# Mutating an antibody Fv against an S24/S26 family peptidase

The target is an S24/S26 family peptidase from a Candidatus Saccharibacteria bacterium.

Target sequence: MKSQRFSGLPKKAKEAHIFIVRRVVGRSMYPKLSPGQILLASPLFKRLRPGQVVIVNHHGKEKVKRIERIEKGHIFVVGDNLLASTDSRHFGWLRQADVVARVYWPKLTK

Starting antibody Fv: VH: QVQLQESGPGLVKPSQTLSLTCSFSGFSSSLFSMDFGWIRQPSGKGLEWLAHIGFFDSKKYNPSLKSRLTISKDTSKNQVSLKITSVTAADTAVYFCARIDFVRLSIGDWGQGTLVTVSS VL: DIQMTQSTSSLSASVGDRVTITCRASQDISIYLSWYQQKPGKAVKLLIYYARKLQSGVPSRFSGSGSGTDYTLTISSLQQEDFATYFCLQSYDDPLTFGQGTKLEIK

The two are predicted to dock like this:
């Protein structure tokens, strides 16, 4: 039997080797993400699914949003704070290529 | 003025396929942020969502009915259609066409409804 | 599935009354709630979305409130044309589900 080198680590840590750190600006994901809060995200994501939180590039600006729908290479993103978020409800569908990173921490279930 | 108009058979015999068509018009905004679909209301009972179809042809069905439902769209004719196979008396209802609005995350427009009776 | 409950099926009131209709979700729906008016012979009409935002063209006597699982539609001064059945809808998760409806009858 092969022993695991890092048996005390979660299996997901073995899959996500590169993380980027971002600071939340604005209240579009409030209360689950507060202004000034730190995110850990990775540009090395495999498959996007509805319900995941992502950092997207929209007109040269990074925005943190939740994926509401994925259709044929397009994503529709919505902030958890429906009344405070500017998102796909305002600027329409994004392409999956506009996703900078998937947020892995904190854990953000819908 | 947004317009949704249902067309249906009125009467269908048990075990047959119920076919419905909805014509939609009057939309000045992008269809990208809209789904079109079907809701039914049996007499004296609550509303039940059946299915909807998106701009990119993604389809969502009520899981309790999914094996009997087929939704389709013809964008060149501004029409959405629903088929329900193997109908029974439980499928007797008023059937509404509906526009689901992603901007408001709600049903923005409803048709007037069309009664379908399943009877021998 | 998310169940939506409107505990009152029928409500009688007079013109000028303040009327409150409630809707409860079986789980937190994060203001993914809308209110609808159904009148005989007319298309169903959207009144309120995001639990509290008034749809364009809806009279200001209609208002909505709530969060989490508990939501309320209020008519501040009932008018003759407000005789109708009122439904809530959750759009938080599939399948879309409705409350059973509350029929508002004029005394």
């Amino acid at each position: 039997m092969k022993s695991q080198r890092f048996s005390g680590l979660p299996k997901k840590a073995k899959e996500a080797h590169i993380f980027i750190v971002r600071r939340v600006v604005g209240r579009s994901m409030y209360p689950k993400l507060s202004p000034g809060q730190i995110l850990l995200a990775s540009p090395l994501f495999k498959r996007l699914r509805p319900g995941q939180v992502v950092i997207v590039n929209h007109h040269g600006k990074e925005k943190v949003k939740r994926i509401e729908r994925i259709e044929k290479g397009h994503i529709f993103v919505v902030g958890d704070n429906l009344l405070a978020s500017t998102d796909s409800r305002h600027f329409g569908w994004l392409r999956q290529a506009d996703v900078v990173a998937r947020v892995y921490w904190p854990k953000l279930t819908k | 003025q947004v317009q949704l108009q249902e067309s249906g058979p009125g009467l269908v015999k048990p075990s047959q396929t119920l076919s419905l068509t909805c014509s939609f018009s009057g939309f000045s905004s992008s269809l990208f942020s809209m789904d079109f679909g079907w809701i039914r209301q049996p007499s004296g009972k609550g509303l039940e969502w059946l299915a909807h179809i998106g701009f990119f042809d993604s389809k969502k069905y009520n899981p309790s009915l999914k094996s009997r439902l087929t939704i389709s769209k013809d964008t060149s004719k501004n029409q959405v259609s629903l088929k329900i196979t193997s109908v029974t008396a439980a499928d007797t209802a008023v059937y509404f066409c509906a526009r689901i609005d992603f901007v408001r995350l709600s049903i923005g427009d409803w048709g007037q409804g069309t009664l379908v009776t399943v009877s021998s | 599935d998310i169940q939506m409950t409107q505990s009152t099926s029928s409500l009688s009131a007079s013109v000028g009354d303040r009327v409150t209709i409630t809707c409860r979700a079986s789980q937190d729906i994060s203001i993914y709630l809308s209110w609808y008016q159904q009148k005989p012979g007319k298309a169903v009409k959207l009144l309120i979305y995001y639990a509290r935002k008034l749809q364009s063209g809806v009279p200001s006597r209609f208002s909505g409130s709530g969060s989490g699982t508990d939501y309320t539609l209020t008519i501040s001064s009932l008018q003759q044309e407000d005789f109708a059945t009122y439904f809530c809808l959750q759009s938080y998760d599939d399948p879309l589900t409705f409350g059973q409806g509350t029929k508002l009858e004029i005394k």

The site spans the target's strand residues R69, E71, H74 and F76, helical R89, and loop residues including K72, L82, L83, W93 and K110. Binder residues are marked heavy or light, with numbering sequential along each chain. All structures and binding changes here are computed, not measured.

## Step 1: heavy S58->R + heavy F102->N + heavy V103->I + light Y92->E

Problem: What do these mutations do to the predicted affinity?

Solution: They lower it sharply, leaving no reliable pose. Originally, heavy S58 hydrogen-bonds to target R69 and E71, heavy F102 rests against R69 and F76, heavy V103 grazes R89, and light Y92 holds K110. Arginine beside target R69 might be repelled, but the four effects cannot be separated.

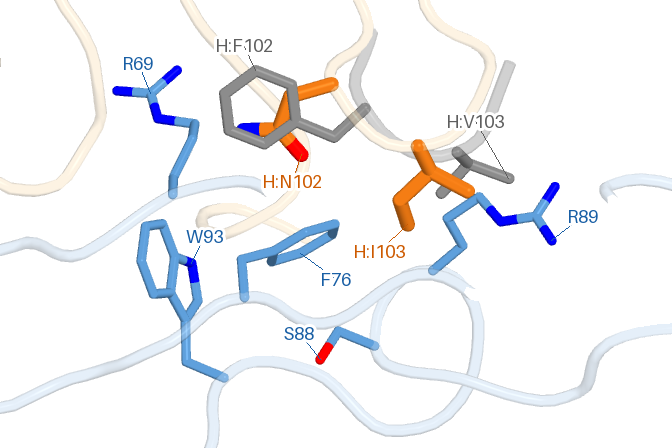
Heavy F102->N + heavy V103->I on the earlier pose near target R69, F76 and R89, with old side chains gray, new ones orange and target residues blue. In every panel, a dashed line is a polar contact in that particular model; the description keeps to bonds found in a majority of the models.

## Step 2: heavy F32->P + heavy G54->D + light Y50->Q + light Y92->F

Problem: Does this combination push the computed affinity up or down?

Solution: Far down, and the binder's placement becomes uncertain. Before mutation, heavy F32 makes a backbone hydrogen bond to target W93, and heavy G54 skims R69. Light Y50 lies against target L83 and hydrogen-bonds to R89, a double role glutamine may fill poorly. Light Y92 also loses its hydroxyl near target K110, so the cause remains open.

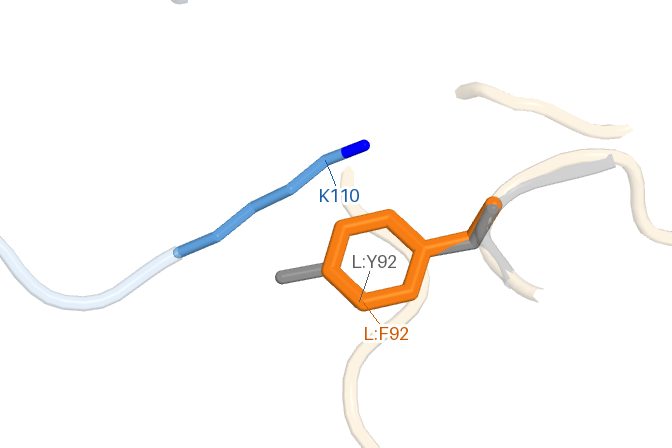
Light Y92->F on the earlier pose, beside target K110.

## Step 3: heavy F32->D + heavy D35->W + heavy F56->R + light Y50->E

Problem: Is this variant predicted to bind worse than the best design so far?

Solution: Yes, much worse, with no dependable pose. Tryptophan cannot reproduce heavy D35's salt bridge to target R69. Three interface rings also become charged side chains, including heavy F56, which lies against target E71, K72, H74 and W93. Any of these could contribute.

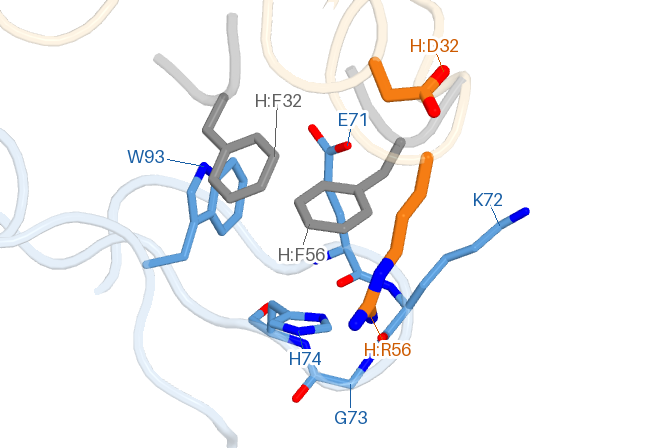
Heavy F56->R + heavy F32->D on the earlier pose, near target E71, K72, H74 and W93.

## Step 4: heavy F56->T + heavy S58->G + heavy V103->E + light R52->Y

Problem: What is the expected affinity change for this variant?

Solution: A large decrease, without a trustworthy structure. CDR-H2 gives up both the heavy F56 ring and the heavy S58 hydroxyl, which plausibly loosens its hold around target E71. Heavy V103 near target R89 and light R52 against target L83 change too, so no single cause stands out.

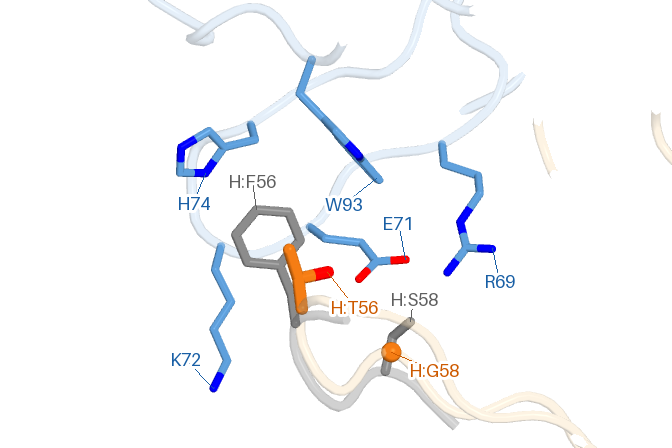
Heavy F56->T + heavy S58->G on the earlier pose, near target R69, E71, H74 and W93.

## Step 5: heavy F56->N

Problem: In the computational model, does heavy F56->N tighten or loosen the complex?

Solution: It loosens it greatly, and no convincing pose remains. Phenylalanine offers a broad, flat face to target H74 and W93 and the neighboring E71 and K72. Small, polar asparagine probably cannot cover that surface.

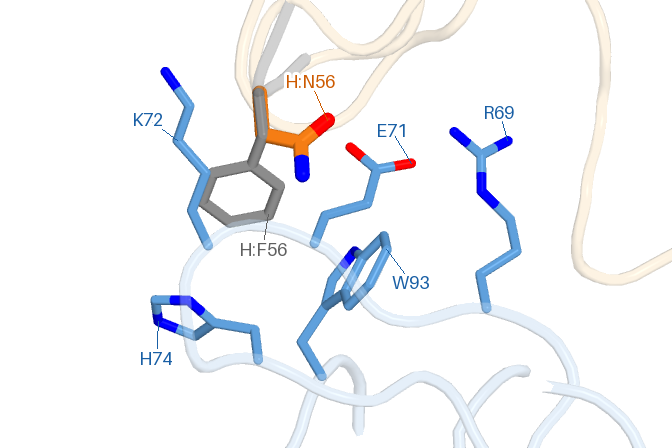
Heavy F56->N on the earlier pose, among target E71, K72, H74 and W93.

## Step 6: heavy S58->I

Problem: How would heavy S58->I change the modelled engagement with the target?

Solution: It weakens engagement greatly, leaving the pose unresolved. Serine hydrogen-bonds to target R69 and E71. Isoleucine is bulkier and entirely nonpolar, so it may crowd these charged residues while offering them no polar partner.

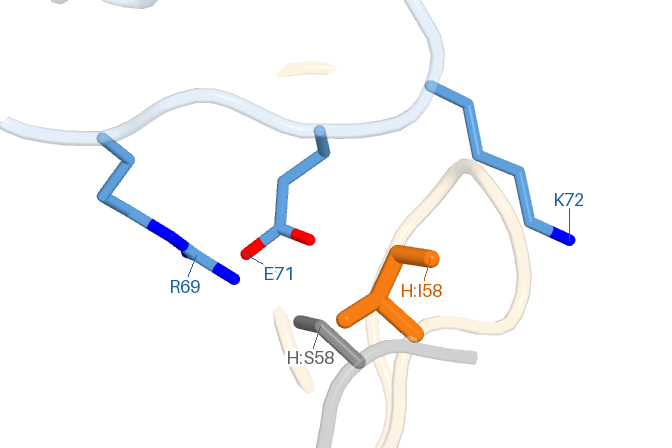
Heavy S58->I beside target R69, E71 and K72.

## Step 7: heavy F32->P + heavy S58->I + heavy V103->K + heavy L105->S

Problem: What does this set do to the predicted affinity?

Solution: It lowers it steeply, with no secure placement. Heavy S58->I is damaging alone and may be explanation enough. Its companions, at positions facing target W93, R89 and L82 respectively, do not rescue it.

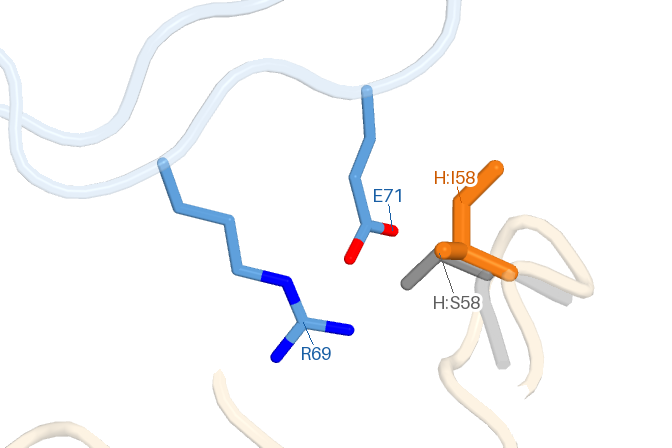
Heavy S58->I beside target R69 and E71.

## Step 8: light Y32->V

Problem: Would you expect light Y32->V to move the computed affinity up or down?

Solution: Down, by a wide margin, and the pose is in doubt. This CDR-L1 tyrosine leans against target L82. Valine is hydrophobic but short, and perhaps lacks the reach to cover that leucine.

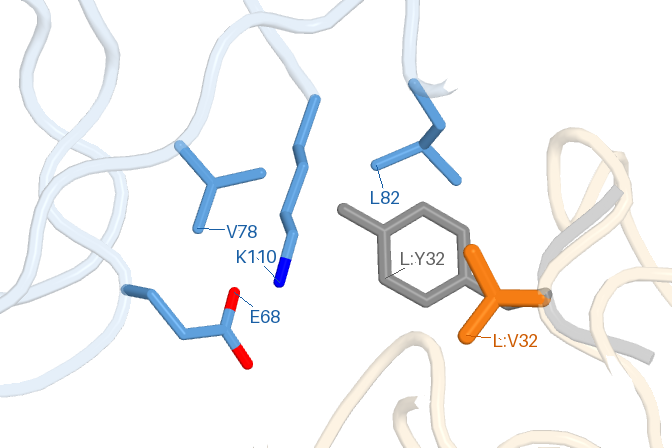
Light Y32->V near target E68, V78 and L82.

## Step 9: heavy D35->S + heavy F56->Y + heavy F102->Y + light Y50->M

Problem: Is this a worse binder in the model than the best design so far?

Solution: Yes, far worse, and it cannot be placed reliably. Heavy positions 56 and 102 keep their rings but gain hydroxyls. Heavy D35 loses the charge that pairs with target R69, and light Y50 the hydroxyl available to target R89. Those losses are plausible causes, though neither is isolated.

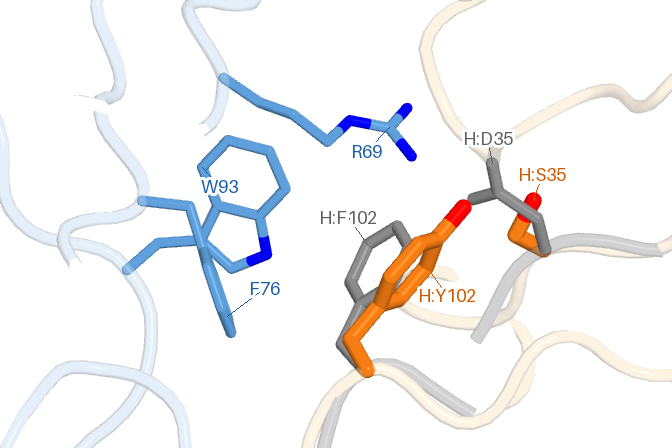
Heavy F102->Y + heavy D35->S on the earlier pose, near target R69, F76 and W93.

## Step 10: light Y92->S

Problem: What affinity change is expected from light Y92->S?

Solution: A large decrease, with no credible pose. This CDR-L3 tyrosine both hydrogen-bonds to target K110 and lies against it. Serine still has a backbone and a hydroxyl, which suggests that the ring's reach and surface matter.

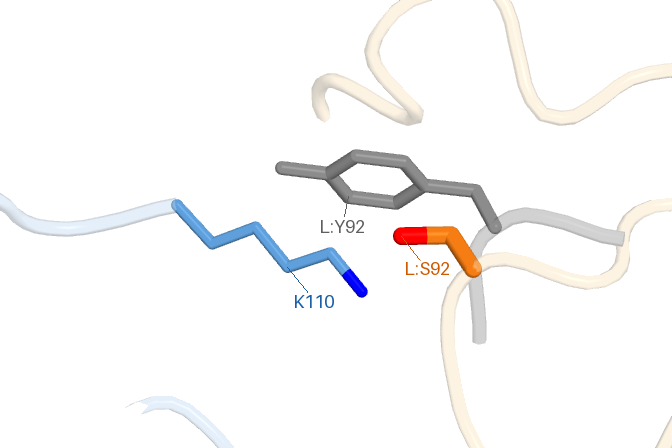
Light Y92->S beside target K110.

## Step 11: heavy V103->T

Problem: Does heavy V103->T tighten or loosen the modelled complex?

Solution: Neither; it is essentially unchanged. Both similarly shaped residues only brush target R89, so the new hydroxyl apparently has little to do. Elsewhere, light Y50 picks up target L82, while heavy D35 sits near the like-charged target E71. The starting design stays in place.

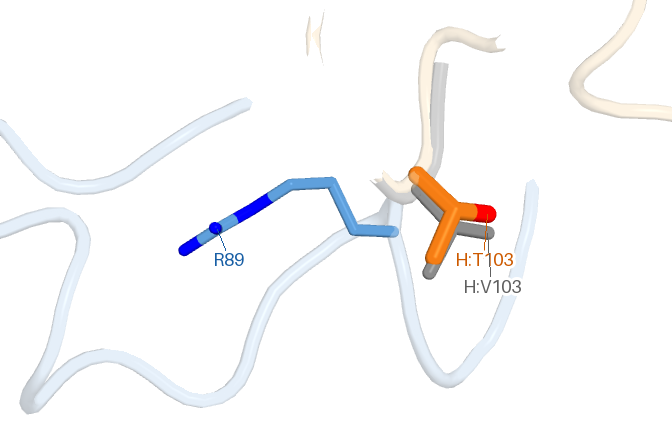
Heavy V103->T near target R89.

## Step 12: heavy S33->Y

Problem: How would heavy S33->Y alter the predicted engagement?

Solution: It strengthens engagement greatly. This CDR-H1 serine has no lasting contact with the target, whereas tyrosine nestles against F76, G92 and W93. The ring probably fills unused space on a largely aromatic patch. Heavy L105 also gains contact with target R89, although heavy S58 loses its hydrogen bond to target R69. The variant becomes the best design so far, and the next step builds on it.

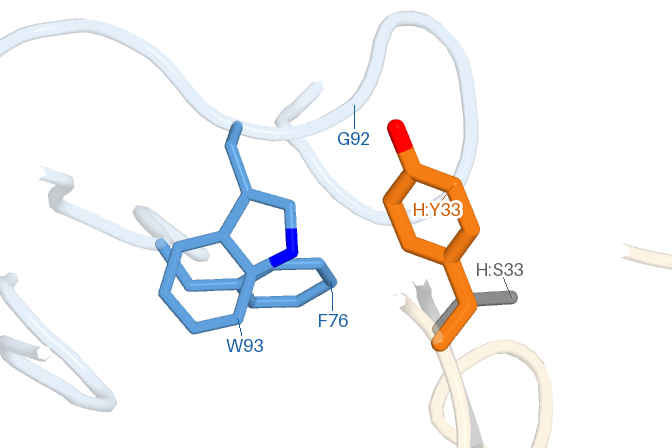
Heavy S33->Y against target F76, G92 and W93.

## Step 13: light Y32->A

Problem: What does light Y32->A do to the computed affinity?

Solution: It lowers it greatly. Alanine loses tyrosine's contact with target L82, supporting the idea that reach matters. Heavy L105 and light Y50 also stop nestling against target R89, and heavy F56 leaves H74. A new contact between heavy V103 and target R89 evidently does not compensate.

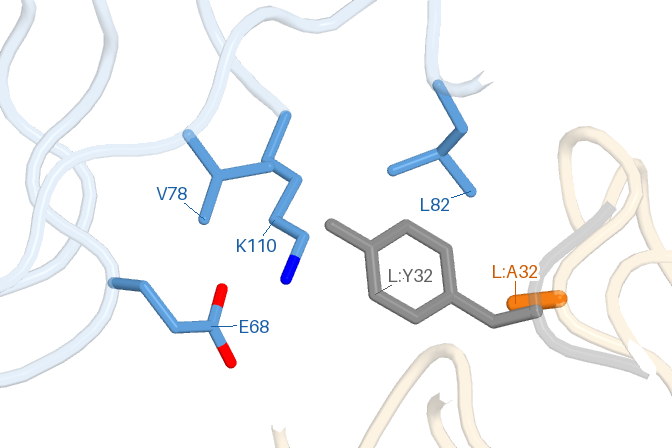
Light Y32->A near target E68, V78 and L82.

## Step 14: light Y32->N

Problem: Does light Y32->N send the predicted affinity up or down?

Solution: A long way down. Asparagine only grazes target L82, and heavy L105 and light Y50 again lose their snug fit with target R89. A short polar amide seems a poor partner for leucine.

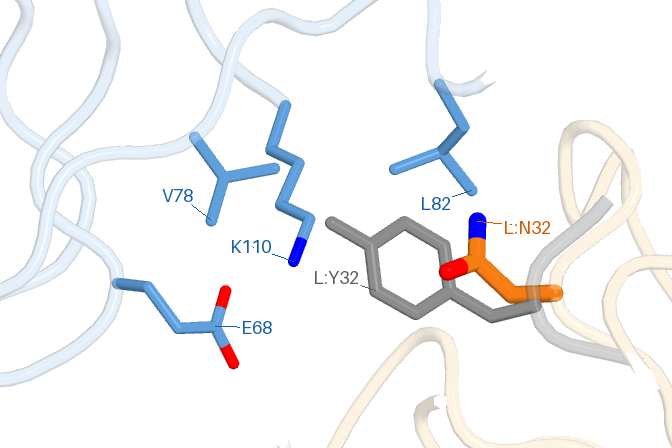
Light Y32->N near target E68, V78 and L82.

## Step 15: heavy S58->T + heavy K60->Y + heavy F102->L + heavy V103->R

Problem: Is this variant predicted to bind worse than the best design so far?

Solution: No, it binds better in the model. Heavy K60 has no steady contact, but Y60 lies along target R69 and E71 and hydrogen-bonds to E71. Heavy T58 still touches E71, without serine's hydrogen bond. Heavy L102 keeps target F76 and W93 but releases R69, and heavy R103, like valine, merely skims R89.

Heavy Y33 trades target W93 for R89 and a hydrogen bond to the G92 backbone. Heavy F56 gains a backbone hydrogen bond to target E71, while light Y92 loses one to the target K110 backbone. Heavy Y60 is a tempting explanation, since tyrosine offers charged side chains both a surface and a hydroxyl, but it is never tested alone. All four mutations are carried forward.

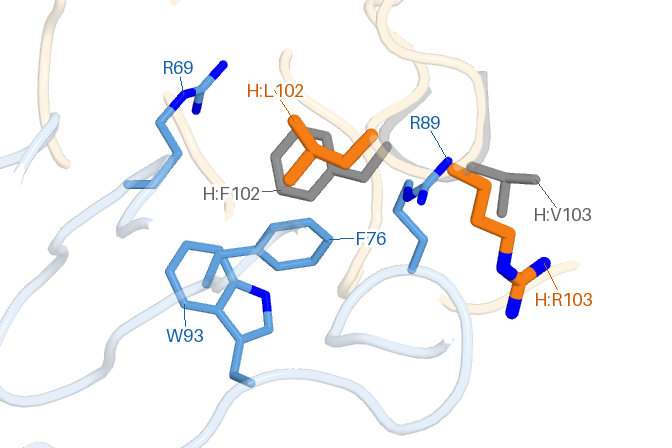
Heavy F102->L + heavy V103->R near target R69, F76, R89 and W93.

## Step 16: light Y32->L

Problem: What is the expected affinity change for light Y32->L?

Solution: None to speak of. Leucine preserves the contact with target L82, although light Y50 loses its own. A sufficiently long hydrophobic side chain apparently serves without being aromatic. Tyrosine is retained.

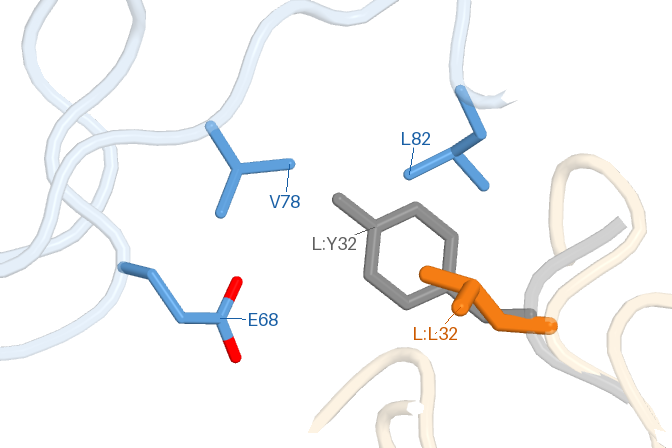
Light Y32->L near target E68, V78 and L82.

## Step 17: light Y92->E

Problem: In the model, does light Y92->E tighten or loosen the complex?

Solution: It loosens it. Glutamate might seem a natural partner for target K110, yet it hardly reaches it and forms no salt bridge. Tyrosine's close contact and backbone hydrogen bond both disappear. As with serine, losing the ring is the likely cost.

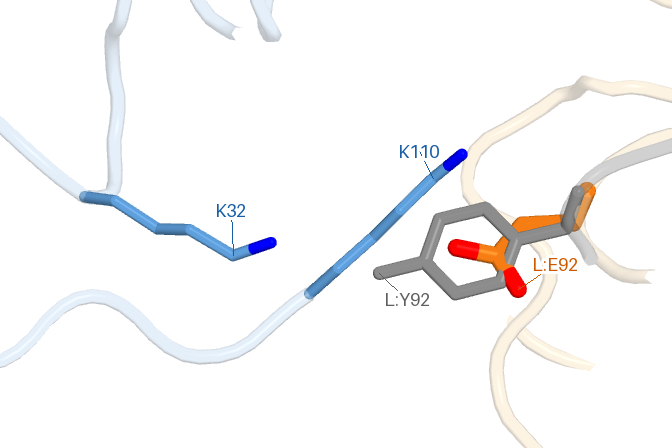
Light Y92->E near target K32 and K110.

## Step 18: heavy F32->P + heavy G54->S + heavy L105->N + light Y32->R

Problem: How would these mutations change the computed engagement?

Solution: They weaken it, despite new polar contacts. Light R32 keeps target L82 and adds a salt bridge to E68, while heavy S54 and T58 gain hydrogen bonds to target E71. However, heavy P32 keeps only the backbone hydrogen bond to target W93, and heavy N105 just brushes target E68, where leucine now sits snugly.

Heavy Y33 also loses target R89, light Y50 loses L83, and heavy F56 loses its backbone bond to E71. Lost packing may outweigh the gains, though no one mutation can be blamed.

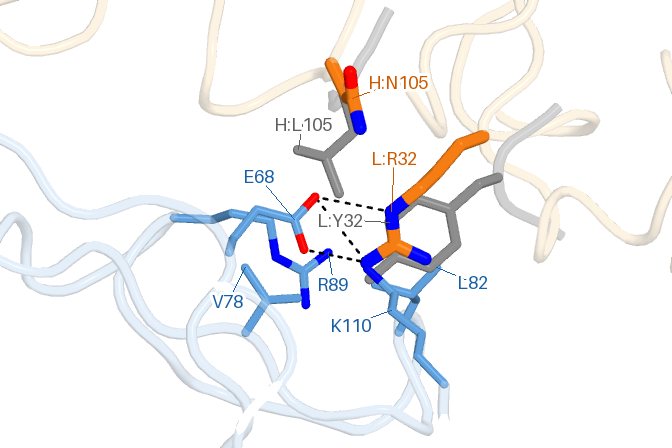
Light Y32->R + heavy L105->N near target E68, L82 and R89.

## The final design

The best design overall comes from step 15 and carries heavy S33->Y + heavy S58->T + heavy K60->Y + heavy F102->L + heavy V103->R. It is predicted to bind far better than the start, with a confidently modelled interface.

Final sequence: VH: QVQLQESGPGLVKPSQTLSLTCSFSGFSSSLFYMDFGWIRQPSGKGLEWLAHIGFFDTKYYNPSLKSRLTISKDTSKNQVSLKITSVTAADTAVYFCARIDLRRLSIGDWGQGTLVTVSS VL: DIQMTQSTSSLSASVGDRVTITCRASQDISIYLSWYQQKPGKAVKLLIYYARKLQSGVPSRFSGSGSGTDYTLTISSLQQEDFATYFCLQSYDDPLTFGQGTKLEIK

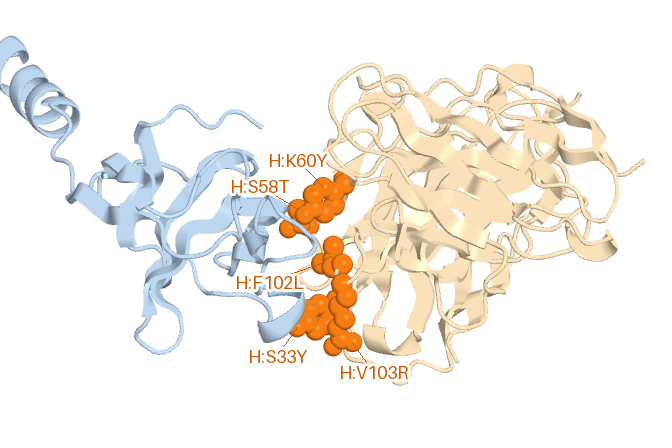
The final complex, with the target pale blue, the binder pale orange and side chains that differ from the start as orange spheres.

## What this target wants from a binder

The predictions favor rings at three positions tested individually: tyrosine at heavy 33 against target F76, R89 and G92; phenylalanine at heavy 56 against target E71, K72, H74 and W93; and tyrosine at light 92 against target K110. At light 32, they favor tyrosine or leucine to cover target L82.

Around target R69 and E71, the favored arrangement combines the heavy D35 salt bridge, small serine or threonine at heavy 58, and heavy Y60. Heavy L102 meets target F76 and W93, and light Y50 spans target L82, L83 and R89. The evidence for heavy 35, 60 and 102 and light 50 comes only from contacts and combined mutations. Heavy 103 appears peripheral.

The predictions disfavor asparagine at heavy 56, isoleucine at heavy 58, short side chains at light 32, and serine or glutamate at light 92. Overall, they favor filling unused space while preserving existing packing over trading that packing for charges or hydrogen bonds.